# Antibody mutations at a helical surface of HapK

A tryptophan on a helix, with an arginine beside it, marked the site where an antibody Fv was modelled against HapK, a REDY-like protein from an Actinomycetes bacterium. Every structure and binding outcome described here came from computation, and none from experiment.

Target sequence: MKIFVLYRLKDGVSFDTYKRWSLGEDQPTLRVHTDVARFSVYATTAADASTAPYDVVEEIEVADLEAWTRVTESSDVKALGPAFEGFVDPDSVCILLGEEIAE

Starting antibody: VH: QVQLKESGPGLVAPSQSLSITCTVSGFSLTSYGVNWVRQPPGKGLEWLGMIDNGGSTEYNSALKSRLSISKDNSKSQVFLKMNSLHTDDTARYYCARVRYLAMDYWGQGTTLTVSS VL: DIQMTQSPASLSASVGETVTITCRASGNVIFLLAWYQQKQGKSPQLLVYYAKNLADGVPSRFSGSGSGTQYSLKINSLQPEDFGSYYCQHGEDFPYTFGGGTKLEIK

Predicted complex (target, then binder):
Amino acid sequence: MKIFVLYRLKDGVSFDTYKRWSLGEDQPTLRVHTDVARFSVYATTAADASTAPYDVVEEIEVADLEAWTRVTESSDVKALGPAFEGFVDPDSVCILLGEEIAE
Amino acid sequence: QVQLKESGPGLVAPSQSLSITCTVSGFSLTSYGVNWVRQPPGKGLEWLGMIDNGGSTEYNSALKSRLSISKDNSKSQVFLKMNSLHTDDTARYYCARVRYLAMDYWGQGTTLTVSS
Amino acid sequence: DIQMTQSPASLSASVGETVTITCRASGNVIFLLAWYQQKQGKSPQLLVYYAKNLADGVPSRFSGSGSGTQYSLKINSLQPEDFGSYYCQHGEDFPYTFGGGTKLEIK
């Protein structure tokens, strides 16, 4: 099961500071969790000259929604919350559950 | 257990250069960055700069022309060099591990006295 | 550069009292604020990160709060071992800066 988390950073937030936090704190925390099979974070830009609807796309692979709940309720992941709230425009947050379309 | 330990010359004459070594254990310098902080006698804390896990450096803007931070990952050592010392550089010098965009473990510090 | 203005500069209180130390940033630090305790002759120790998260081993009588440009450290039921100096530090961007410190003395 894939979890996609899409968001914009708040106006005035340094992307370099977000990137340092993402690489140094967020990604290592998620990747060591036993229920997380894969975690990738993408900085996104529009394919044309327009403003992209999202600045960041996260892709998390877990077994099921129960596994995802264990990840989000873990103390180490919850400790990321204040920093996430500081970086992220809360009105932009979109969470999608994805199943691969395959044979 | 995470530990950091500073080692320096103790006493240096004005206009000379300082070299302090931070030796770390319990973590890898390829996984964590290190900050340098100083504290003059009876005064507050002043951030000097940092080196991240990838080797990129940042410096206090007021001191940048005199500072150099480097590391040797294989020796678990981080180095602070400061040129053109003045008596105002007299302080206790700390290294501290980067976590949370802050400093979670600190060394005991080493005292530098700049005096003729 | 973001400057941190910490108040009060010194504070005396009795064991069992509740004290609050404040830190004001010259710009929005977006919860990227830490608190440190430094006892006389010792290294600083991390108390709080991300404005409100307690570091490992820090007693629950400590709490951090705030947002934007204004942050506080609260110590409930003050203990004799809590005396010393306290510093805030922002991590929003380089350079990192500390507040001027607060010396807490137990009456």
């Amino acid at each position: 099961m894939k979890i996609f988390v899409l968001y914009r950073l708040k106006d005035g937030v340094s992307f370099d500071t977000y990137k340092r936090w993402s690489l140094g704190e967020d990604q290592p925390t998620l990747r060591v969790h036993t229920d997380v099979a894969r975690f990738s974070v993408y900085a996104t830009t529009a394919a044309d000259a327009s403003t992209a609807p999202y600045d960041v796309v996260e892709e998390i692979e877990v077994a099921d929604l129960e596994a995802w709940t264990r990840v989000t309720e873990s103390s180490d992941v919850k400790a990321l919350g204040p920093a996430f709230e500081g970086f992220v425009d809360p009105d932009s947050v979109c969470i999608l559950l994805g199943e691969e379309i395959a044979e | 257990q995470v530990q950091l330990k500073e080692s320096g010359p103790g006493l240096v004459a004005p206009s000379q250069s300082l070299s302090i070594t931070c030796t770390v254990s319990g973590f890898s310098l390829t996984s964590y960055g290190v900050n340098w902080v100083r504290q003059p006698p009876g005064k507050g804390l002043e951030w000097l700069g940092m080196i991240d896990n990838g080797g990129s450096t940042e410096y206090n803007s007021a001191l940048k022309s005199r500072l150099s931070i480097s590391k040797d990952n294989s020796k678990s050592q981080v180095f602070l060099k400061m040129n053109s010392l003045h008596t105002d550089d007299t302080a206790r010098y700390y290294c501290a591990r980067v976590r949370y965009l802050a400093m979670d473990y600190w060394g005991q510090g080493t005292t530098l006295t700049v005096s003729s | 550069d973001i400057q941190m203005t910490q108040s009060p500069a010194s504070l005396s209180a009795s064991v069992g009292e509740t004290v609050t130390i404040t830190c004001r940033a010259s710009g929005n630090v977006i919860f990227l604020l830490a608190w440190y305790q430094q006892k006389q002759g010792k290294s600083p120790q991390l108390l709080v990160y991300y404005a409100k998260n307690l570091a490992d081993g820090v007693p629950s009588r400590f709490s951090g709060s705030g947002s934007g440009t204004q942050y506080s450290l609260k110590i409930n039921s003050l203990q004799p071992e809590d005396f010393g100096s306290y510093y805030c530090q922002h991590g929003e961007d380089f350079p990192y800066t500390f507040g001027g410190g607060t010396k807490l003395e137990i009456k």

Heavy-chain residues carry the prefix H:, light-chain residues L:, and target residues none; numbering is sequential along each chain. Initially, H:L101 lay against R20 and W21, H:R99 formed a salt bridge with E25, and CDR-L1 covered G86 and F87. Each candidate was made from, and compared with, the incumbent, the best design so far.

## CDR-H3 and its neighbouring loops

H:L101→F/L:Y96→W was predicted to bind better and became the incumbent. In CDR-H3, phenylalanine kept the leucine's contacts and added T17 and F87, plausibly because a broad ring suited this aromatic patch. L:Y50 gained a hydrogen bond to E25 as the H:R99 salt bridge disappeared. Neither residue at L:96, in CDR-L3, made steady contact, although an indirect contribution remained possible.

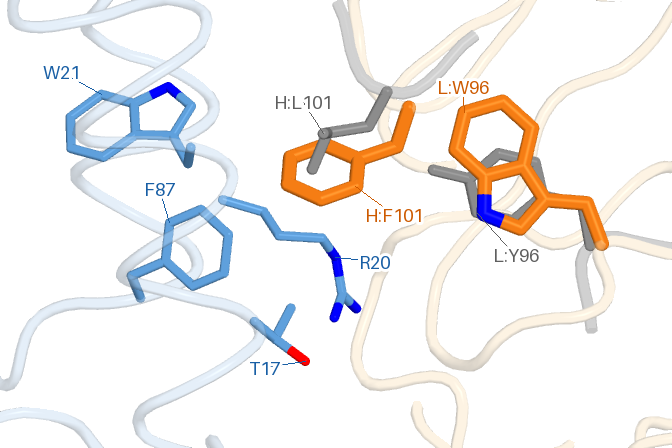
H:L101→F/L:Y96→W with T17, R20, W21 and F87, showing old side chains in gray, new ones in orange and target residues in blue. Each close-up shows one of several predicted models, with close polar atoms joined by dashes; the description keeps to bonds found in a majority of the models.

Computed binding went down with H:S31→E/H:F101→L. The restored leucine held only W21, while the CDR-H1 glutamate merely grazed G24, P28 and V32. Reduced packing was a likely cause, and the return of the H:R99 salt bridge did not compensate.

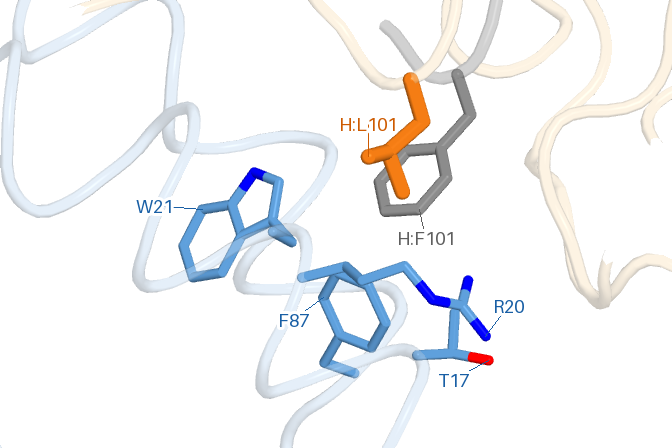
H:F101→L beside T17, R20, W21 and F87.

H:S31→T/L:I30→H/L:G91→R was predicted to bind far worse, and no reliable complex emerged. In the incumbent, L:I30 of CDR-L1 rested on F87 and L:G91 of CDR-L3 brushed R20. A more polar histidine, or a bulky positive charge near R20, could each have been unfavorable.

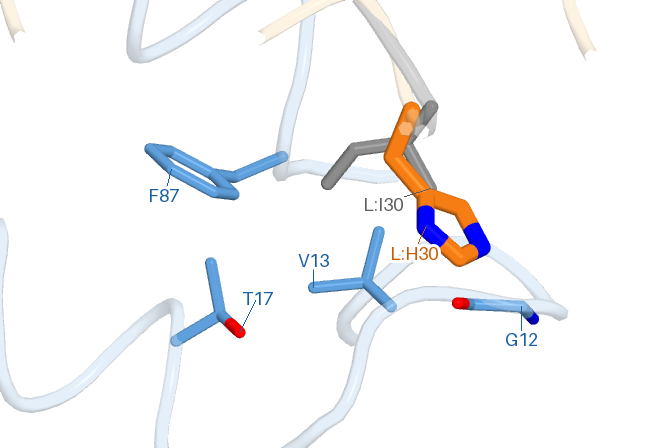
L:I30→H laid onto the earlier pose, with G12, V13, T17 and F87.

## CDR-H2 and the light-chain contacts

H:N53→F/L:N53→V was predicted to improve binding, and both mutations were carried forward. In CDR-H2, phenylalanine settled against L23 and G24, which asparagine had only skimmed. In CDR-L2, valine retained the contact with P82. Both put nonpolar side chains on nonpolar surface, a plausible benefit that could not be divided between them.

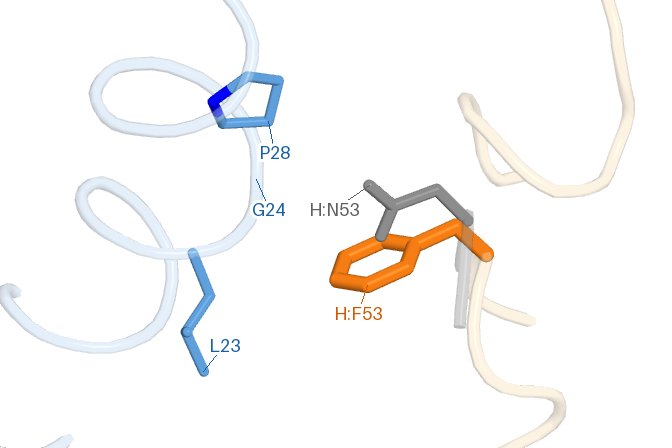
H:N53→F with L23, G24 and P28.

H:D52→W/L:D93→S left computed binding about the same and was not retained. The CDR-H2 tryptophan lay against R20, where aspartate had made no steady contact, while the CDR-L3 serine gave up a marginal touch on that arginine. The added packing brought no evident net gain.

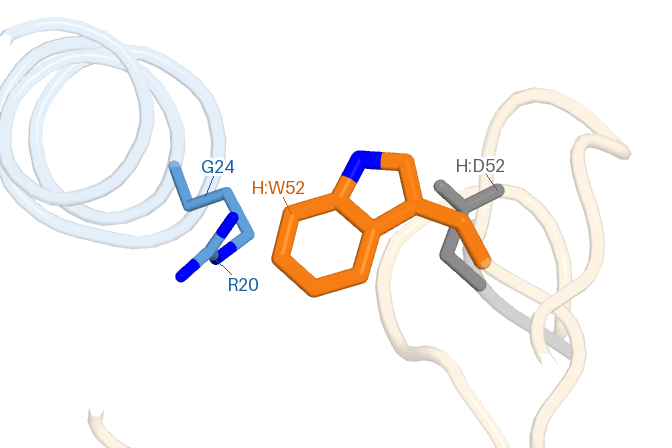
H:D52→W near R20 and G24.

With H:R99→L/L:F31→E, computed binding fell sharply, and the antibody could not be placed with confidence. H:R99 had only brushed E25, whereas L:F31 in CDR-L1 had covered A83, G86 and F87. Burying a carboxylate on that nonpolar patch would be costly, though the CDR-H3 mutation may also have contributed.

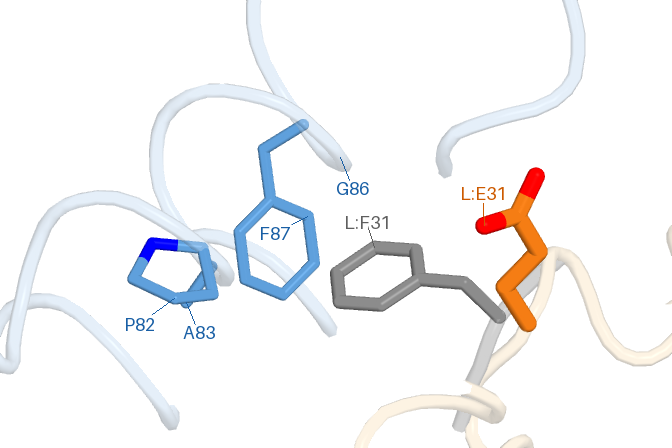
L:F31→E laid onto the earlier pose, with P82, A83, G86 and F87.

H:F53→Q/L:W96→Y was predicted to bind about as well as the incumbent, which stayed in place. Glutamine lost the packing against L23 and scarcely reached G24, and the tyrosine made no steady contact. Unless the two effects cancelled, neither H:F53 nor L:W96 was essential.

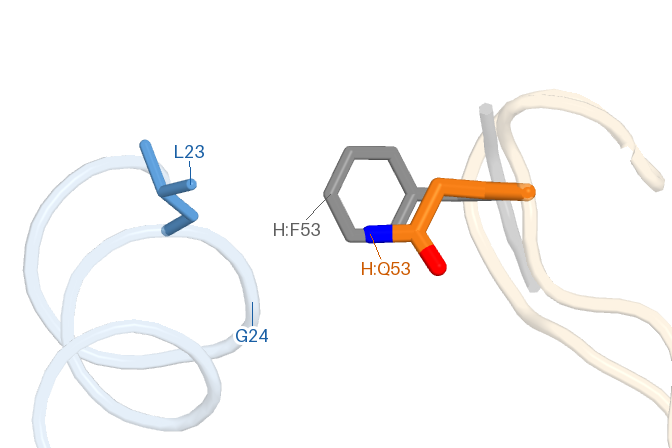
H:F53→Q beside L23 and G24.

## The surface between R20 and F87

H:F101→E/L:D93→E was predicted to impair binding. H:E101 exchanged the ring's broad packing for a salt bridge with R20, and L:E93 had no steady partner. H:Y100 and L:Y50 both lost their hydrogen bonds to E25, although H:R99 paired with it again. Charge pairing appeared a poor substitute for aromatic coverage.

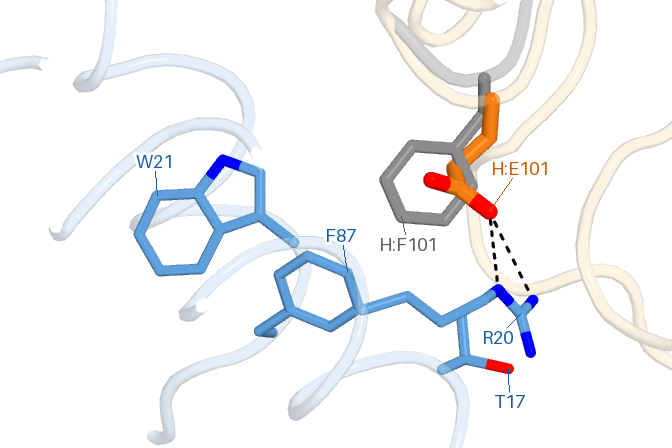
H:F101→E with T17, R20, W21 and F87.

The candidate L:F31→Y/L:F94→M was predicted to bind much worse and gave no dependable pose. The added hydroxyl may have fitted poorly against A83, G86 and F87. Alternatively, flexible methionine may have failed to replace the flat CDR-L3 ring that had rested on R20.

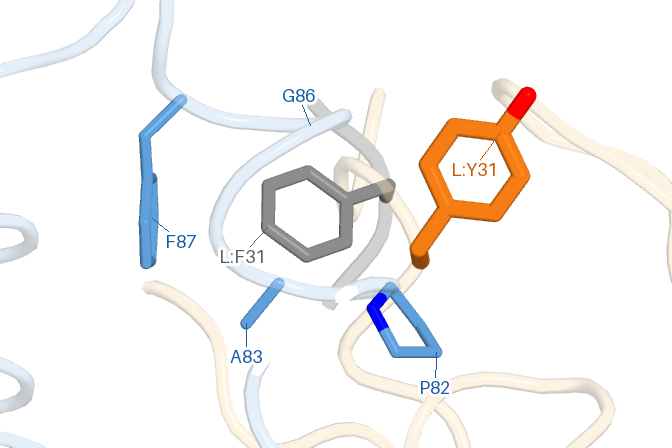
L:F31→Y with P82, A83, G86 and F87.

L:F31→N/L:Y50→L sent computed binding steeply down, leaving the antibody's placement uncertain. Asparagine removed the ring over G86 and F87. Leucine could not supply the hydrogen bond to E25 made by the CDR-L2 tyrosine, which had also lain against A83. Either loss could have mattered.

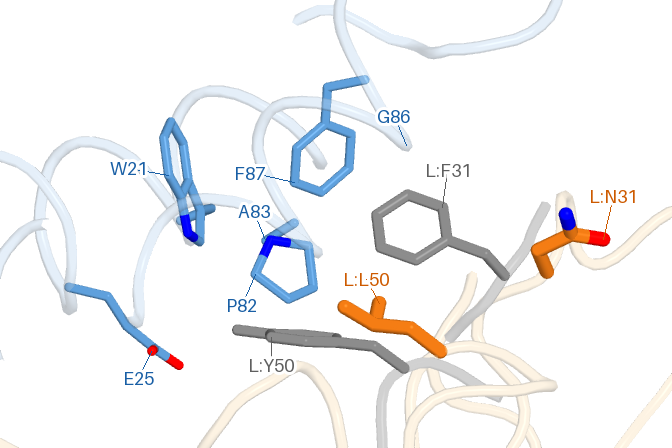
L:F31→N/L:Y50→L with W21, E25, A83, G86 and F87.

H:S56→D/L:L32→F/L:K52→N was predicted to impair binding severely, and no trustworthy complex was obtained. H:S56 in CDR-H2 and L:K52 in CDR-L2 had lacked steady contacts, and L:L32 in CDR-L1 had only grazed T17 and F87. Crowding by phenylalanine was conceivable, but the contacts did not explain the result.

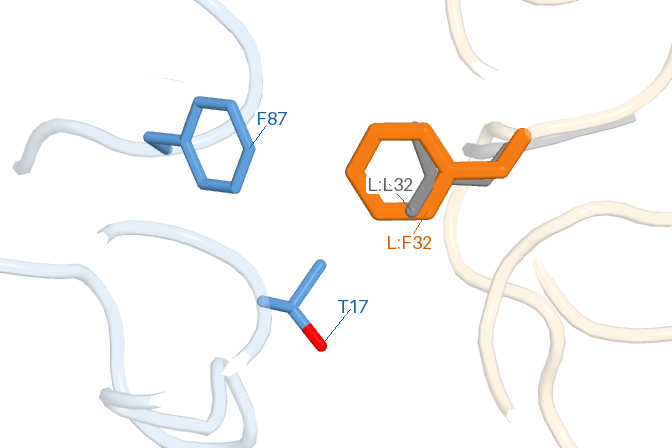
L:L32→F near T17 and F87.

## The heavy-chain edge around G24

Computed binding went up with H:S31→R/H:D52→W/H:S56→D, which became the incumbent. None of the replaced residues had made steady contact. The long arginine reached from CDR-H1 to hydrogen-bond with the G24 backbone and lie against P28, while H:W52 covered R20 and H:D56 remained unengaged. Because the tryptophan had earlier appeared in a neutral pair, arginine was a plausible contributor, but it was never tested alone.

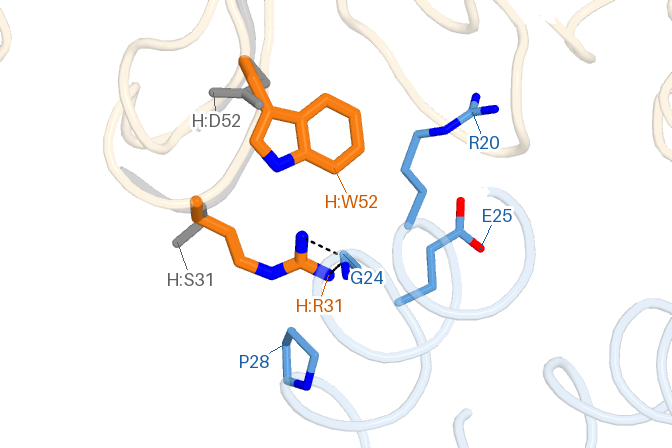
H:S31→R/H:D52→W with R20, G24, E25 and P28.

## The contacts around E25 and F87

L:I30→Q/L:Y50→K was predicted to bind far worse, and in a different pose. Isoleucine had contacted V13 and F87, and tyrosine E25 and A83. Glutamine now met F15, while lysine formed a salt bridge with D55 and hydrogen bonds with T44, T45 and Y54. These polar contacts apparently did not make up for the original fit.

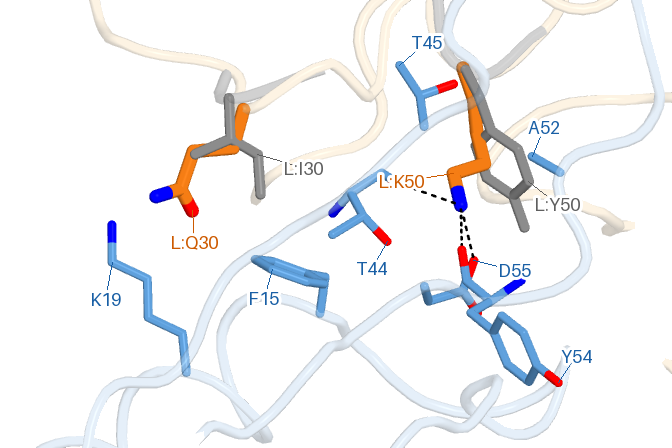
L:I30→Q/L:Y50→K with F15, T44, T45, Y54 and D55, the old binder laid onto the new pose.

H:F101→D/H:A102→F/L:I30→G greatly lowered computed binding. Aspartate, like glutamate before it, traded the ring's packing for a salt bridge with R20, and L:E92 lost its own bridge to that arginine. Glycine gave up V13 and F87, while H:102 made no steady contact before or after. The loss of nonpolar cover around F87 was a likely explanation.

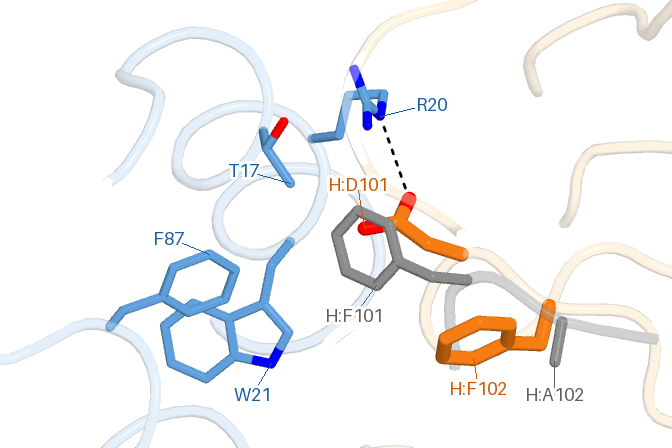
H:F101→D/H:A102→F with T17, R20, W21 and F87.

For H:R31→K/L:F31→W, computed binding dropped a long way. Lysine kept the charge but lost G24 and P28. Tryptophan retained the phenylalanine's contacts and added a hydrogen bond to the G86 backbone, yet L:I30 left F87 and the L:E92 salt bridge broke. Either the missing guanidinium group or disturbance by the larger ring could have been responsible.

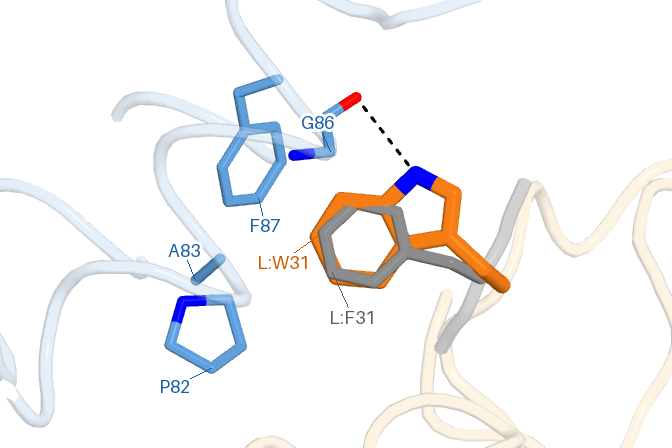
L:F31→W with P82, A83, G86 and F87.

H:F53→L/H:R99→Y/L:F31→Y was predicted to bind much worse, with no reliable placement. The mutations removed the ring at L23 and G24, replaced the arginine near E25 and added a hydroxyl to the ring facing G86. Both candidates carrying L:Y31 thus fared badly, which suggested a poor fit without isolating it.

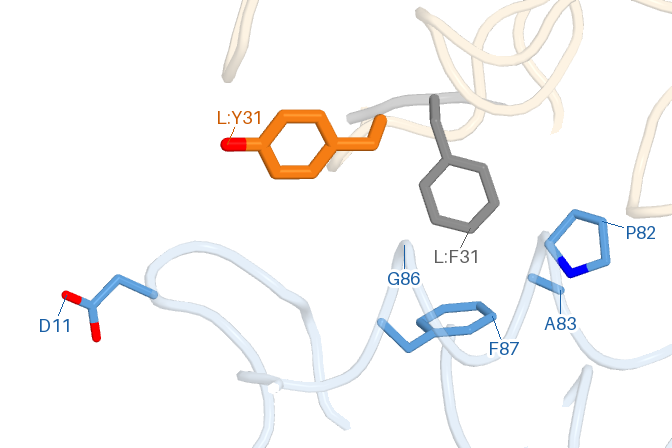
L:F31→Y with D11, P82, A83, G86 and F87.

## The assembled interface

The best design carried H:S31→R/H:D52→W/H:N53→F/H:S56→D/H:L101→F and L:N53→V/L:Y96→W. It was predicted to bind far better than the starting antibody, with a confidently modelled interface.

Final antibody: VH: QVQLKESGPGLVAPSQSLSITCTVSGFSLTRYGVNWVRQPPGKGLEWLGMIWFGGDTEYNSALKSRLSISKDNSKSQVFLKMNSLHTDDTARYYCARVRYFAMDYWGQGTTLTVSS VL: DIQMTQSPASLSASVGETVTITCRASGNVIFLLAWYQQKQGKSPQLLVYYAKVLADGVPSRFSGSGSGTQYSLKINSLQPEDFGSYYCQHGEDFPWTFGGGTKLEIK

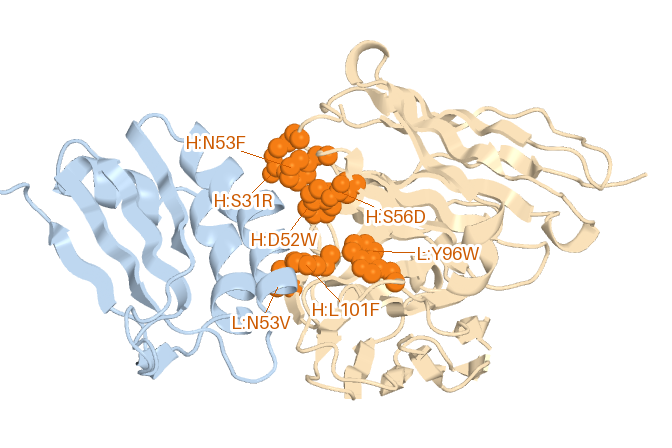
The whole final complex, with the target in pale blue, the antibody in pale orange and side chains that differ from the start as orange spheres.

The predictions favored a nonpolar, largely aromatic centre: H:F101 across T17, R20, W21 and F87, L:F31 over A83, G86 and F87, and L:I30 against V13 and F87. Around it, L:Y50 and the H:Y100 backbone hydrogen-bonded to E25, while R20 met the rings of H:W52 and L:F94 and the carboxylate of L:E92. At the edges, the favored design placed arginine at H:31 to reach the G24 backbone and valine at L:53 against P82; H:53 appeared more tolerant.

The predictions argued against acidic residues at H:101, even when they paired with R20, and against polar residues or glycine at L:30. They also favored keeping L:F31 and L:Y50. Every candidate that replaced either was predicted to bind far worse, although each carried other mutations too.